Mutational analysis of an antibody Fv designed against ribosomal protein bS6

The target is small ribosomal subunit protein bS6 from Candidatus Tremblaya phenacola: MNHYEIVYLMDAVNNKESASFFRELSGTVLSVGGLVHRYESWGKHILSYVIKNTPTAYYYCMNIECSCDSLIKINTKLKQNRTLLRFLIVKRKYKPTCKSVFIKALEKDNPSQDQKE

The starting design is an antibody Fv, with heavy-chain and light-chain variable domains: VH: EVQLQESGPGLVKPSETLSLTCTVSGFSLSSYGVSWVRQPPGKGLEWLGVMYAGGYTVYNSVFKSRLTISKDNSKNQVSLKLSSVTAADTAVYYCARTEFGELYLAYWGQGTLVTVSS VL: DIVLTQSPDSLAVSLGERATINCRASESLLFLGNNRLHWFQQKPGQPPKLLIYRASTRASGIPDRFSGSGSRTDFTLTISSLQAEDVAVYYCHQNDPFSQTFGGGTKVEIK

The two are predicted to dock like this:
Amino acid sequence: MNHYEIVYLMDAVNNKESASFFRELSGTVLSVGGLVHRYESWGKHILSYVIKNTPTAYYYCMNIECSCDSLIKINTKLKQNRTLLRFLIVKRKYKPTCKSVFIKALEKDNPSQDQKE
Amino acid sequence: EVQLQESGPGLVKPSETLSLTCTVSGFSLSSYGVSWVRQPPGKGLEWLGVMYAGGYTVYNSVFKSRLTISKDNSKNQVSLKLSSVTAADTAVYYCARTEFGELYLAYWGQGTLVTVSS
Amino acid sequence: DIVLTQSPDSLAVSLGERATINCRASESLLFLGNNRLHWFQQKPGQPPKLLIYRASTRASGIPDRFSGSGSRTDFTLTISSLQAEDVAVYYCHQNDPFSQTFGGGTKVEIK
Repeated sequence: MNHYEIVYLMDAVNNKESASFFRELSGTVLSVGGLVHRYESWGKHILSYVIKNTPTAYYYCMNIECSCDSLIKINTKLKQNRTLLRFLIVKRKYKPTCKSVFIKALEKDNPSQDQKE
Repeated sequence: EVQLQESGPGLVKPSETLSLTCTVSGFSLSSYGVSWVRQPPGKGLEWLGVMYAGGYTVYNSVFKSRLTISKDNSKNQVSLKLSSVTAADTAVYYCARTEFGELYLAYWGQGTLVTVSS
Repeated sequence: DIVLTQSPDSLAVSLGERATINCRASESLLFLGNNRLHWFQQKPGQPPKLLIYRASTRASGIPDRFSGSGSRTDFTLTISSLQAEDVAVYYCHQNDPFSQTFGGGTKVEIK
């Protein structure tokens, strides 16, 4: 069992289906014996160059745990997906224990009105 | 050859705990999940929950407070426990393999009838 | 939870005629181009048998007379020419990774 981080990008059209994609990817991870440790929306960002005629993308980060063999199957599922602009899978030493640096920075700049107890 | 077989006592007293075992062969519980489904006599199918291959469990919210699903990979067994049973829990109980990638239920056990009666 | 409503509750059809069973979902079952809606046949004393998965794909060994159609919330199982061995109860099923549900069933009989 290894720890992986999946960063994936959606255009504005397909981002309307982001909840559906999250459930599908989570189901795939669970179906191959993996676990989902963290899921974050990193928001909309301007791309350094246009991908498929799209200058902006919505970024997502999912941290999972699975075997190497299971990761191959997850990767194949992601490659077959037509709704992603791009994805990247990176191996990590440890599972995440807290919010990413990106989410912490975003919360520092915008103290949430959702902070009610 | 993929096979699932349910086993356990056929009679359980009200207020006690129903305990069943699904014994699997032809596949590894480290690679596939197992769902529990029941059917009261003359009624439809009810999904109870799933034990995913990685050890994550999901329960039908109706049964969540009374239901525990566990497994032993070395024994090829998935267990179901339903506490505080009543006559409404009388049913045929099935286990079914959760298919890889798409999670549909292609392989089922033959089922075991559990009757809740004094 | 996603509610699946089947209609009719029971259906009587003459041998060789078409049987049509409907399933309506309370939410869209279309996930990334695939409908997570499946059809099962159950004969007395037997476990359910998978007929159709992903709304329209026949499972291995299922005769051509069984077909599935529909998308999102409205789905249909069709038996194009009913045979005697098709007398059974038919269930639709949705398999969200966090909550699965079955329809109430449709009993099909020979008229």

The site centers on a helical stretch of the target from Ser20 to Val32. Nearby lie helical Lys73, Lys77 and Leu78, loop residues Met1, Gly33, Gly34 and Asn81, and strand residues Leu35 and Glu65. All structures and changes in binding described here are computed, and none has been confirmed by measurement. Numbering is sequential along each chain, rather than by an antibody scheme. Each variant is made from and compared with the reference, the best design up to that point, beginning with the starting design.

The first variant is light-chain Phe31Leu, in CDR-L1. The model cannot place the starting design reliably, so the contacts of the phenylalanine are unknown. The mutation is predicted to improve binding, and this variant becomes the reference. The Fv now settles on the target, with the leucine against target Ser20. A smaller hydrophobic side chain may fit more easily beside the helix.

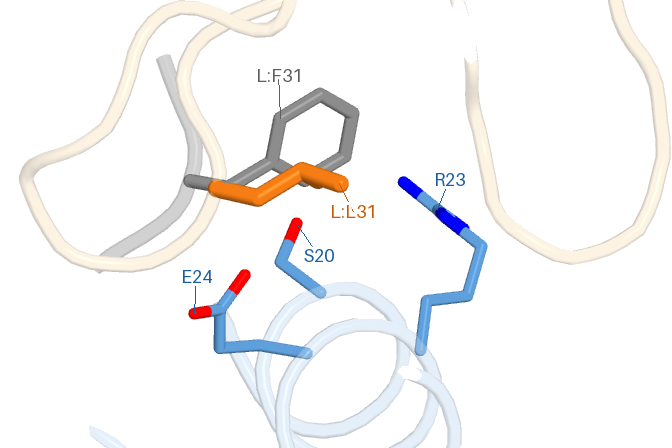
Light-chain Phe31Leu near target Ser20, Arg23 and Glu24, with the old side chain in gray, the new one in orange and target residues in blue. Only one of the repeated predictions is pictured each time, with dashes for its possible hydrogen bonds; the discussion ignores those that don't recur across predictions.

The next variant combines heavy-chain Tyr56Ser + Phe100Val with light-chain Leu32His + Asp96Thr. In the reference, Tyr56 rests on target Leu30, Phe100 on target Val32 and Lys73, and Leu32 on target Phe21 and Glu24, while Asp96 forms a salt bridge with target Arg23. The predicted effect is strongly negative, and the Fv has no dependable placement. The set removes both hydrophobic surface and a charge pair, and their contributions cannot be separated.

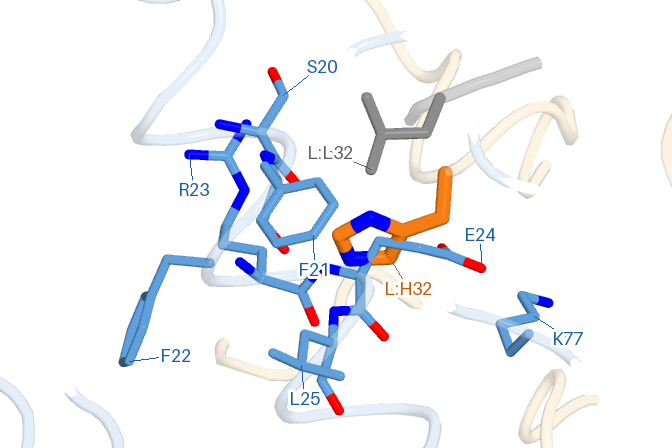
Light-chain Leu32His, laid onto the earlier pose, near target Phe21, Glu24 and Lys77.

Light-chain Asp96Leu changes only the CDR-L3 aspartate that pairs with target Arg23. It is predicted to diminish binding sharply, leaving the orientation of the Fv uncertain. Leucine is similar in size but cannot balance the arginine's charge, which suggests that the salt bridge helps anchor the complex.

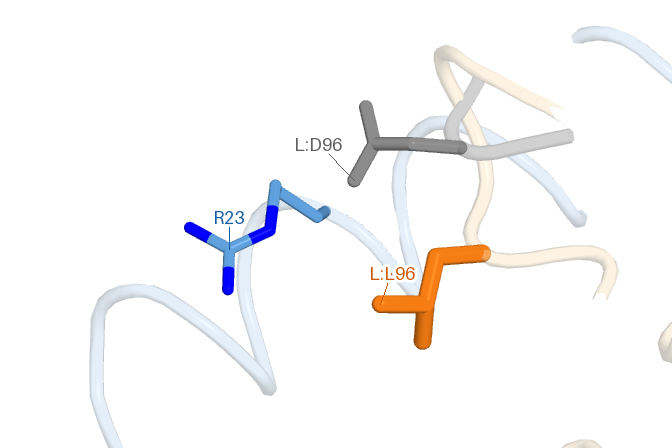
Light-chain Asp96Leu beside target Arg23.

Light-chain Leu32Glu alters the side chain lying against target Phe21 and Glu24. The variant ranks far worse, and the model finds no convincing binding mode. A carboxylate is probably a poor partner for the aromatic ring and may be repelled by the target glutamate.

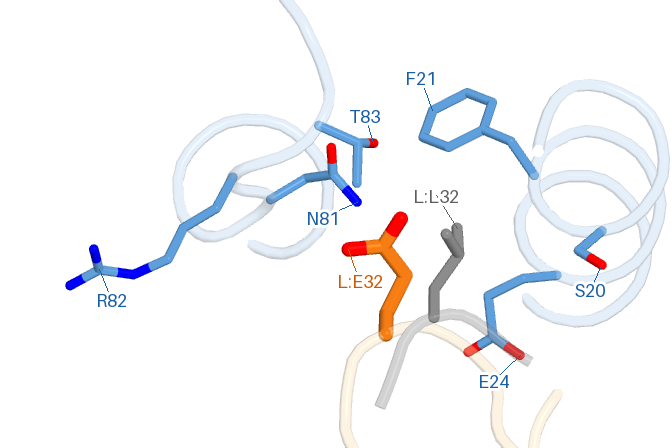
Light-chain Leu32Glu, laid onto the earlier pose, near target Phe21, Glu24 and Asn81.

Heavy-chain Gly55Gln adds a side chain in CDR-H2, where the glycine only grazes target Leu35. Predicted binding is essentially unchanged, and the reference is retained. The glutamine makes no persistent contact with the target, so it probably faces solvent.

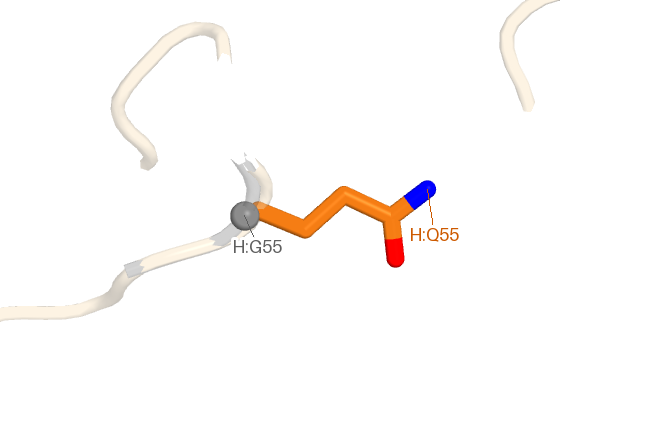
Heavy-chain Gly55Gln, with no target residue close enough to be drawn.

Light-chain Leu32Phe returns to the position facing target Phe21 and Glu24. By the model, this variant is more likely to bind, and it becomes the reference. The phenylalanine keeps those contacts and also reaches target Lys77 and Asn81. Its broad, uncharged ring appears to span the space between the two helical segments better than leucine does.

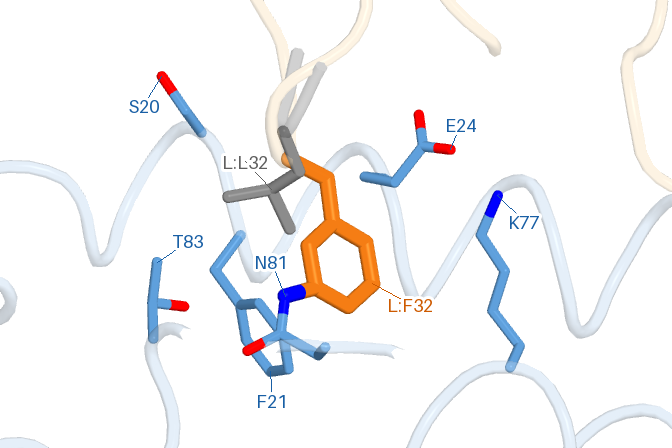
Light-chain Leu32Phe among target Phe21, Glu24, Lys77 and Asn81.

Heavy-chain Ser30Asn + Phe100Gln is then paired with light-chain Phe32Asn + Pro97Gln. Ser30 has no regular target partner, Phe100 touches target Ser31, Val32 and Lys73, Phe32 occupies the patch just described, and Pro97 sits against target Gly27. The combination is predicted to impair binding severely, and no reliable complex emerges. Replacing nonpolar rings with polar amides plausibly weakens packing, although no single mutation can be blamed.

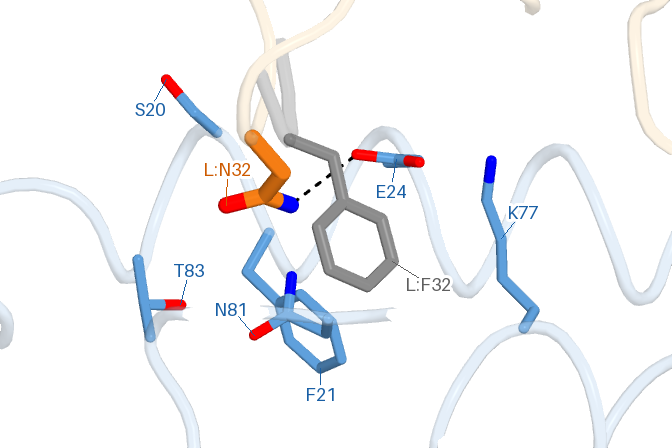
Light-chain Phe32Asn near target Phe21, Glu24, Lys77 and Asn81.

Heavy-chain Ala53Pro changes a CDR-H2 residue in slight contact with target Leu30 and Gly33. The variant ranks about level with the reference and is not carried forward. Proline sits more firmly against target Gly33. Its compact ring seems to be accommodated without adding a net advantage.

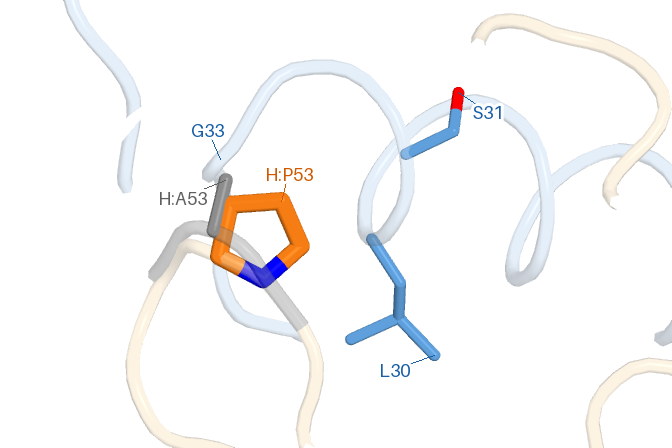
Heavy-chain Ala53Pro near target Leu30, Ser31 and Gly33.

Another variant joins heavy-chain Ser30Gln + Tyr56Ala to light-chain Arg36Lys + Phe98Leu. Ser30 again has no steady contact, Tyr56 lies on target Leu30, Arg36 forms a salt bridge with target Glu24, and Phe98 covers target Ser26 and Leu30. The variant ranks far worse and cannot be positioned with confidence. Losing both aromatic rings around target Leu30 is one possible cause. Lysine keeps the positive charge but has a shorter reach, which could also matter.

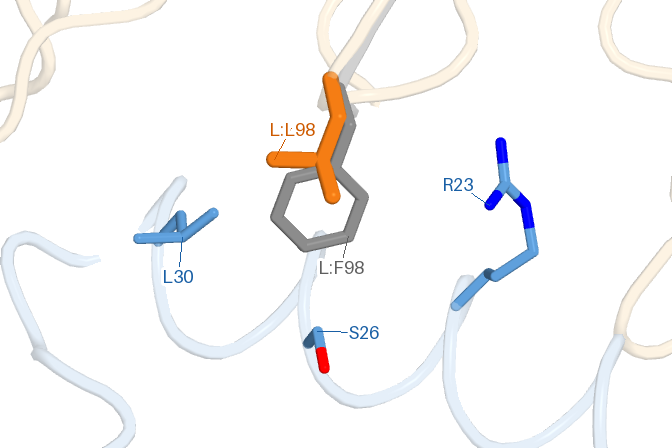
Light-chain Phe98Leu, laid onto the earlier pose, near target Arg23, Ser26 and Leu30.

Heavy-chain Phe100Pro replaces the CDR-H3 ring that contacts target Ser31, Val32 and Lys73. The mutation is predicted to boost binding and is adopted into the reference. Proline only brushes target Ser31 and Val32 and no longer reaches Lys73, so the contacts do not explain the gain. It may instead restrain the loop in a shape that suits the helix.

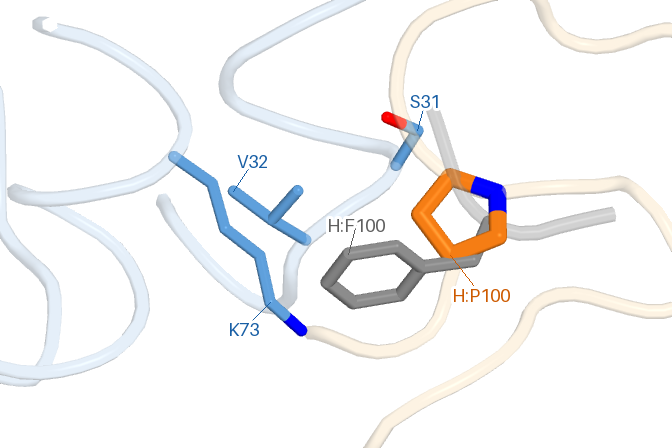
Heavy-chain Phe100Pro near target Ser31, Val32 and Lys73.

Heavy-chain Ala53Ile enlarges a side chain that now lightly touches the target from Leu30 to Gly33. The predicted effect is negative, so the alanine stays. Isoleucine presses against target Val32 and Gly33 but gives up the light contacts with Leu30 and Ser31. Because proline was tolerated, the difficulty may be branched bulk crowding the end of the helix.

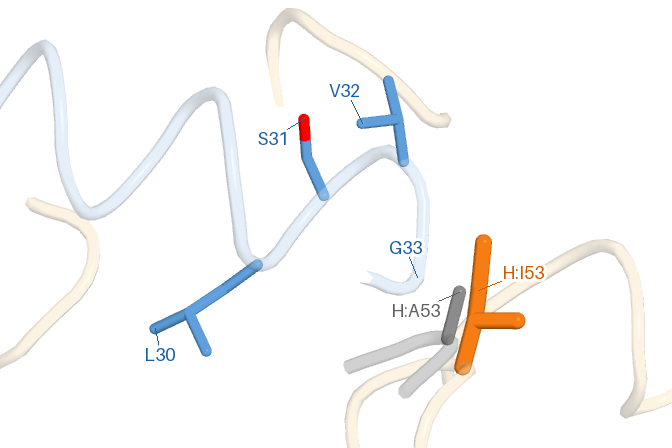
Heavy-chain Ala53Ile beside target Leu30, Ser31, Val32 and Gly33.

Heavy-chain Ala53Leu, at the same position, is combined with light-chain Leu29Ile + Arg36Gln + Pro97Gly. Leu29 has no lasting target contact, Arg36 pairs with target Glu24, and Pro97 lies against target Arg23 and Gly27. By the model, the variant is much less likely to bind. Leu53 contacts target Val32 and Gly33, heavy-chain Tyr52 gains a contact with target Ser31, and Ile29 remains uninvolved. Gln36 loses the salt bridge and only skims target Lys77, while Gly97 keeps just a faint contact with target Gly27. These losses, with possible crowding at position 53, could each contribute.

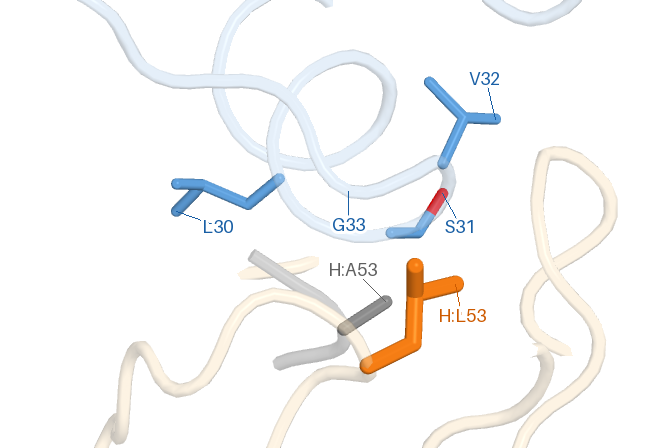
Heavy-chain Ala53Leu beside target Leu30, Ser31, Val32 and Gly33.

The following variant carries heavy-chain Gly54Arg + Thr98Ile and light-chain Asn34Leu + Thr57Asn. Gly54 makes only glancing contact with target Leu30, Gly33, Gly34 and Leu35, and the other residues have no steady target partners. The variant ranks better, and all four mutations enter the reference. Arg54 lies along target Met1, Gly33, Gly34 and Leu35 and forms a salt bridge with target Glu65. Ile98 grazes target Ser31, heavy-chain Pro100 settles onto target Val32, and the two new light-chain residues make no consistent contact. The arginine is the most visible addition, but this comparison does not isolate its effect.

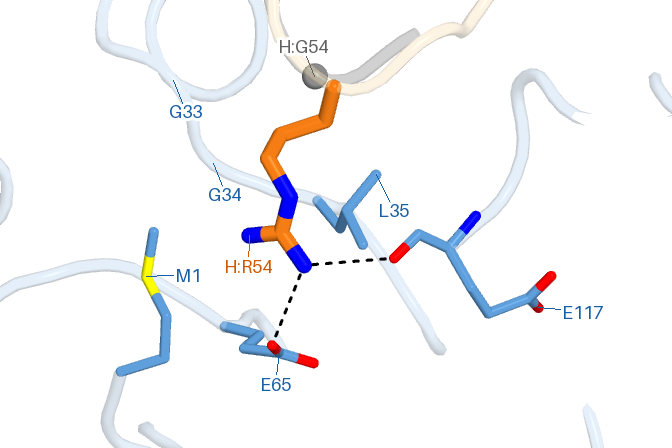
Heavy-chain Gly54Arg, with the old binder laid onto the new pose, near target Met1, Gly33, Gly34, Leu35 and Glu65.

Heavy-chain Arg54Ile changes only the arginine that spans that loop and pairs with target Glu65. It is predicted to impair binding, and the arginine is kept. Isoleucine retains just the contact with target Leu35. Elsewhere, heavy-chain Pro100 loses its packing with target Val32, as does light-chain Pro97 with target Arg23. The length and charge of arginine thus appear to suit this position and may help seat the whole Fv.

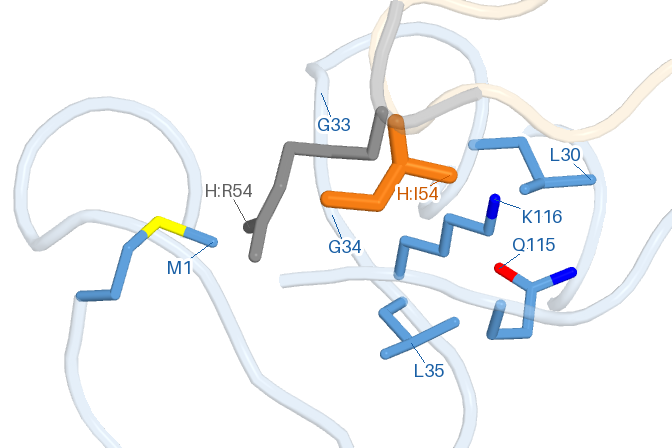
Heavy-chain Arg54Ile near target Met1, Gly33, Gly34 and Leu35.

Light-chain Pro97Val substitutes the CDR-L3 residue nestled against target Arg23 and Gly27. The predicted effect is large and negative, with no well-defined placement. Valine is also small and nonpolar, so the proline's ring shape or backbone constraint is probably what counts, perhaps by positioning its neighbors Asp96 and Phe98.

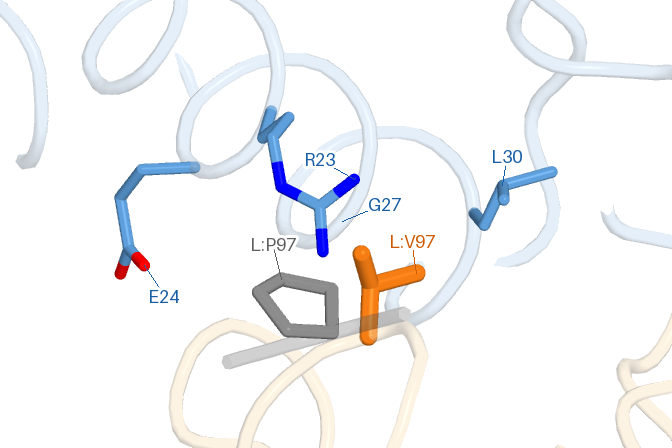
Light-chain Pro97Val near target Arg23, Glu24, Gly27 and Leu30.

Light-chain Phe98Pro changes the adjacent residue, which covers target Arg23, Ser26 and Leu30. The variant ranks far worse, and the model no longer settles on a binding mode. Proline probably cannot cover the same length of helix, and it may also distort the loop.

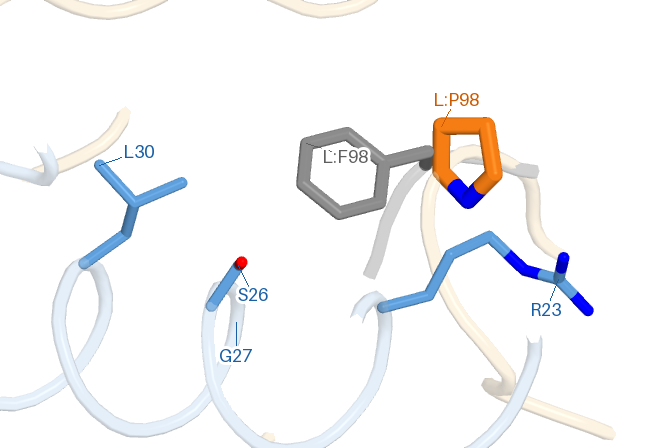
Light-chain Phe98Pro, laid onto the earlier pose, near target Arg23, Ser26, Gly27 and Leu30.

Heavy-chain Pro100Asn + Gly101Phe is combined with light-chain Phe32Tyr + Asp96Gly. Pro100 touches target Val32, and the Gly101 backbone hydrogen-bonds to target Ser31 and Lys77. Phe32 now contacts target Phe21, Glu24, Leu25, Lys77, Leu78 and Asn81, and Asp96 pairs with target Arg23. The set is predicted to diminish binding greatly, and the placement becomes unreliable. Loss of the aspartate, costly on its own earlier, may be sufficient, so the effects of the tyrosine hydroxyl and the CDR-H3 changes remain unresolved.

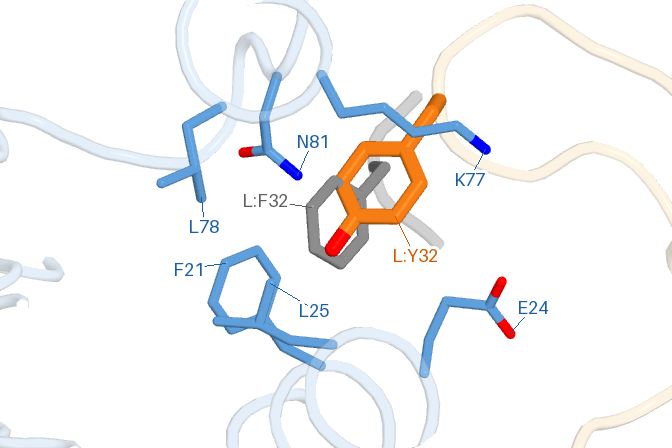
Light-chain Phe32Tyr among target Phe21, Glu24, Leu25, Lys77, Leu78 and Asn81.

The best design overall carries heavy-chain Gly54Arg + Thr98Ile + Phe100Pro and light-chain Phe31Leu + Leu32Phe + Asn34Leu + Thr57Asn. It ranks far better than the starting design, although its predicted interface is only moderately confident. Its sequence is: VH: EVQLQESGPGLVKPSETLSLTCTVSGFSLSSYGVSWVRQPPGKGLEWLGVMYARGYTVYNSVFKSRLTISKDNSKNQVSLKLSSVTAADTAVYYCARIEPGELYLAYWGQGTLVTVSS VL: DIVLTQSPDSLAVSLGERATINCRASESLLLFGLNRLHWFQQKPGQPPKLLIYRASNRASGIPDRFSGSGSRTDFTLTISSLQAEDVAVYYCHQNDPFSQTFGGGTKVEIK

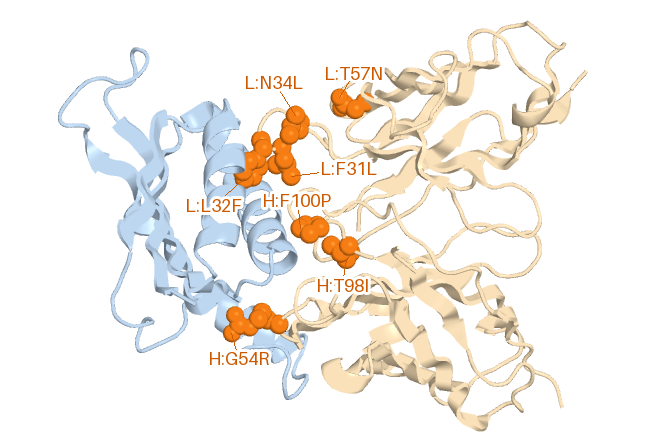
The final complex, with the target in pale blue, the binder in pale orange and side chains that differ from the start as orange spheres.

Against this target, the predictions favor nonpolar coverage of the helix, flanked by complementary charges. In the light chain, they favor leucine at 31 against target Ser20, phenylalanine at 32 between target Phe21 and Lys77, aspartate at 96 for target Arg23, and proline at 97 and phenylalanine at 98 along the helix face. In the heavy chain, they favor a compact residue at 53, a long, positively charged side chain at 54 for target Glu65, and proline at 100 beside target Val32. Light-chain Arg36 at target Glu24, heavy-chain Tyr52 and Tyr56 at target Leu30, and heavy-chain Gly101 and Leu103 at target Ser31 also contribute modelled contacts, though none is mutated alone. The predictions argue against a negative charge at light-chain 32, branched bulk at heavy-chain 53, exchanging the charged residues at light-chain 96 or heavy-chain 54 for hydrophobic ones, and disturbing the Pro97–Phe98 pair of CDR-L3.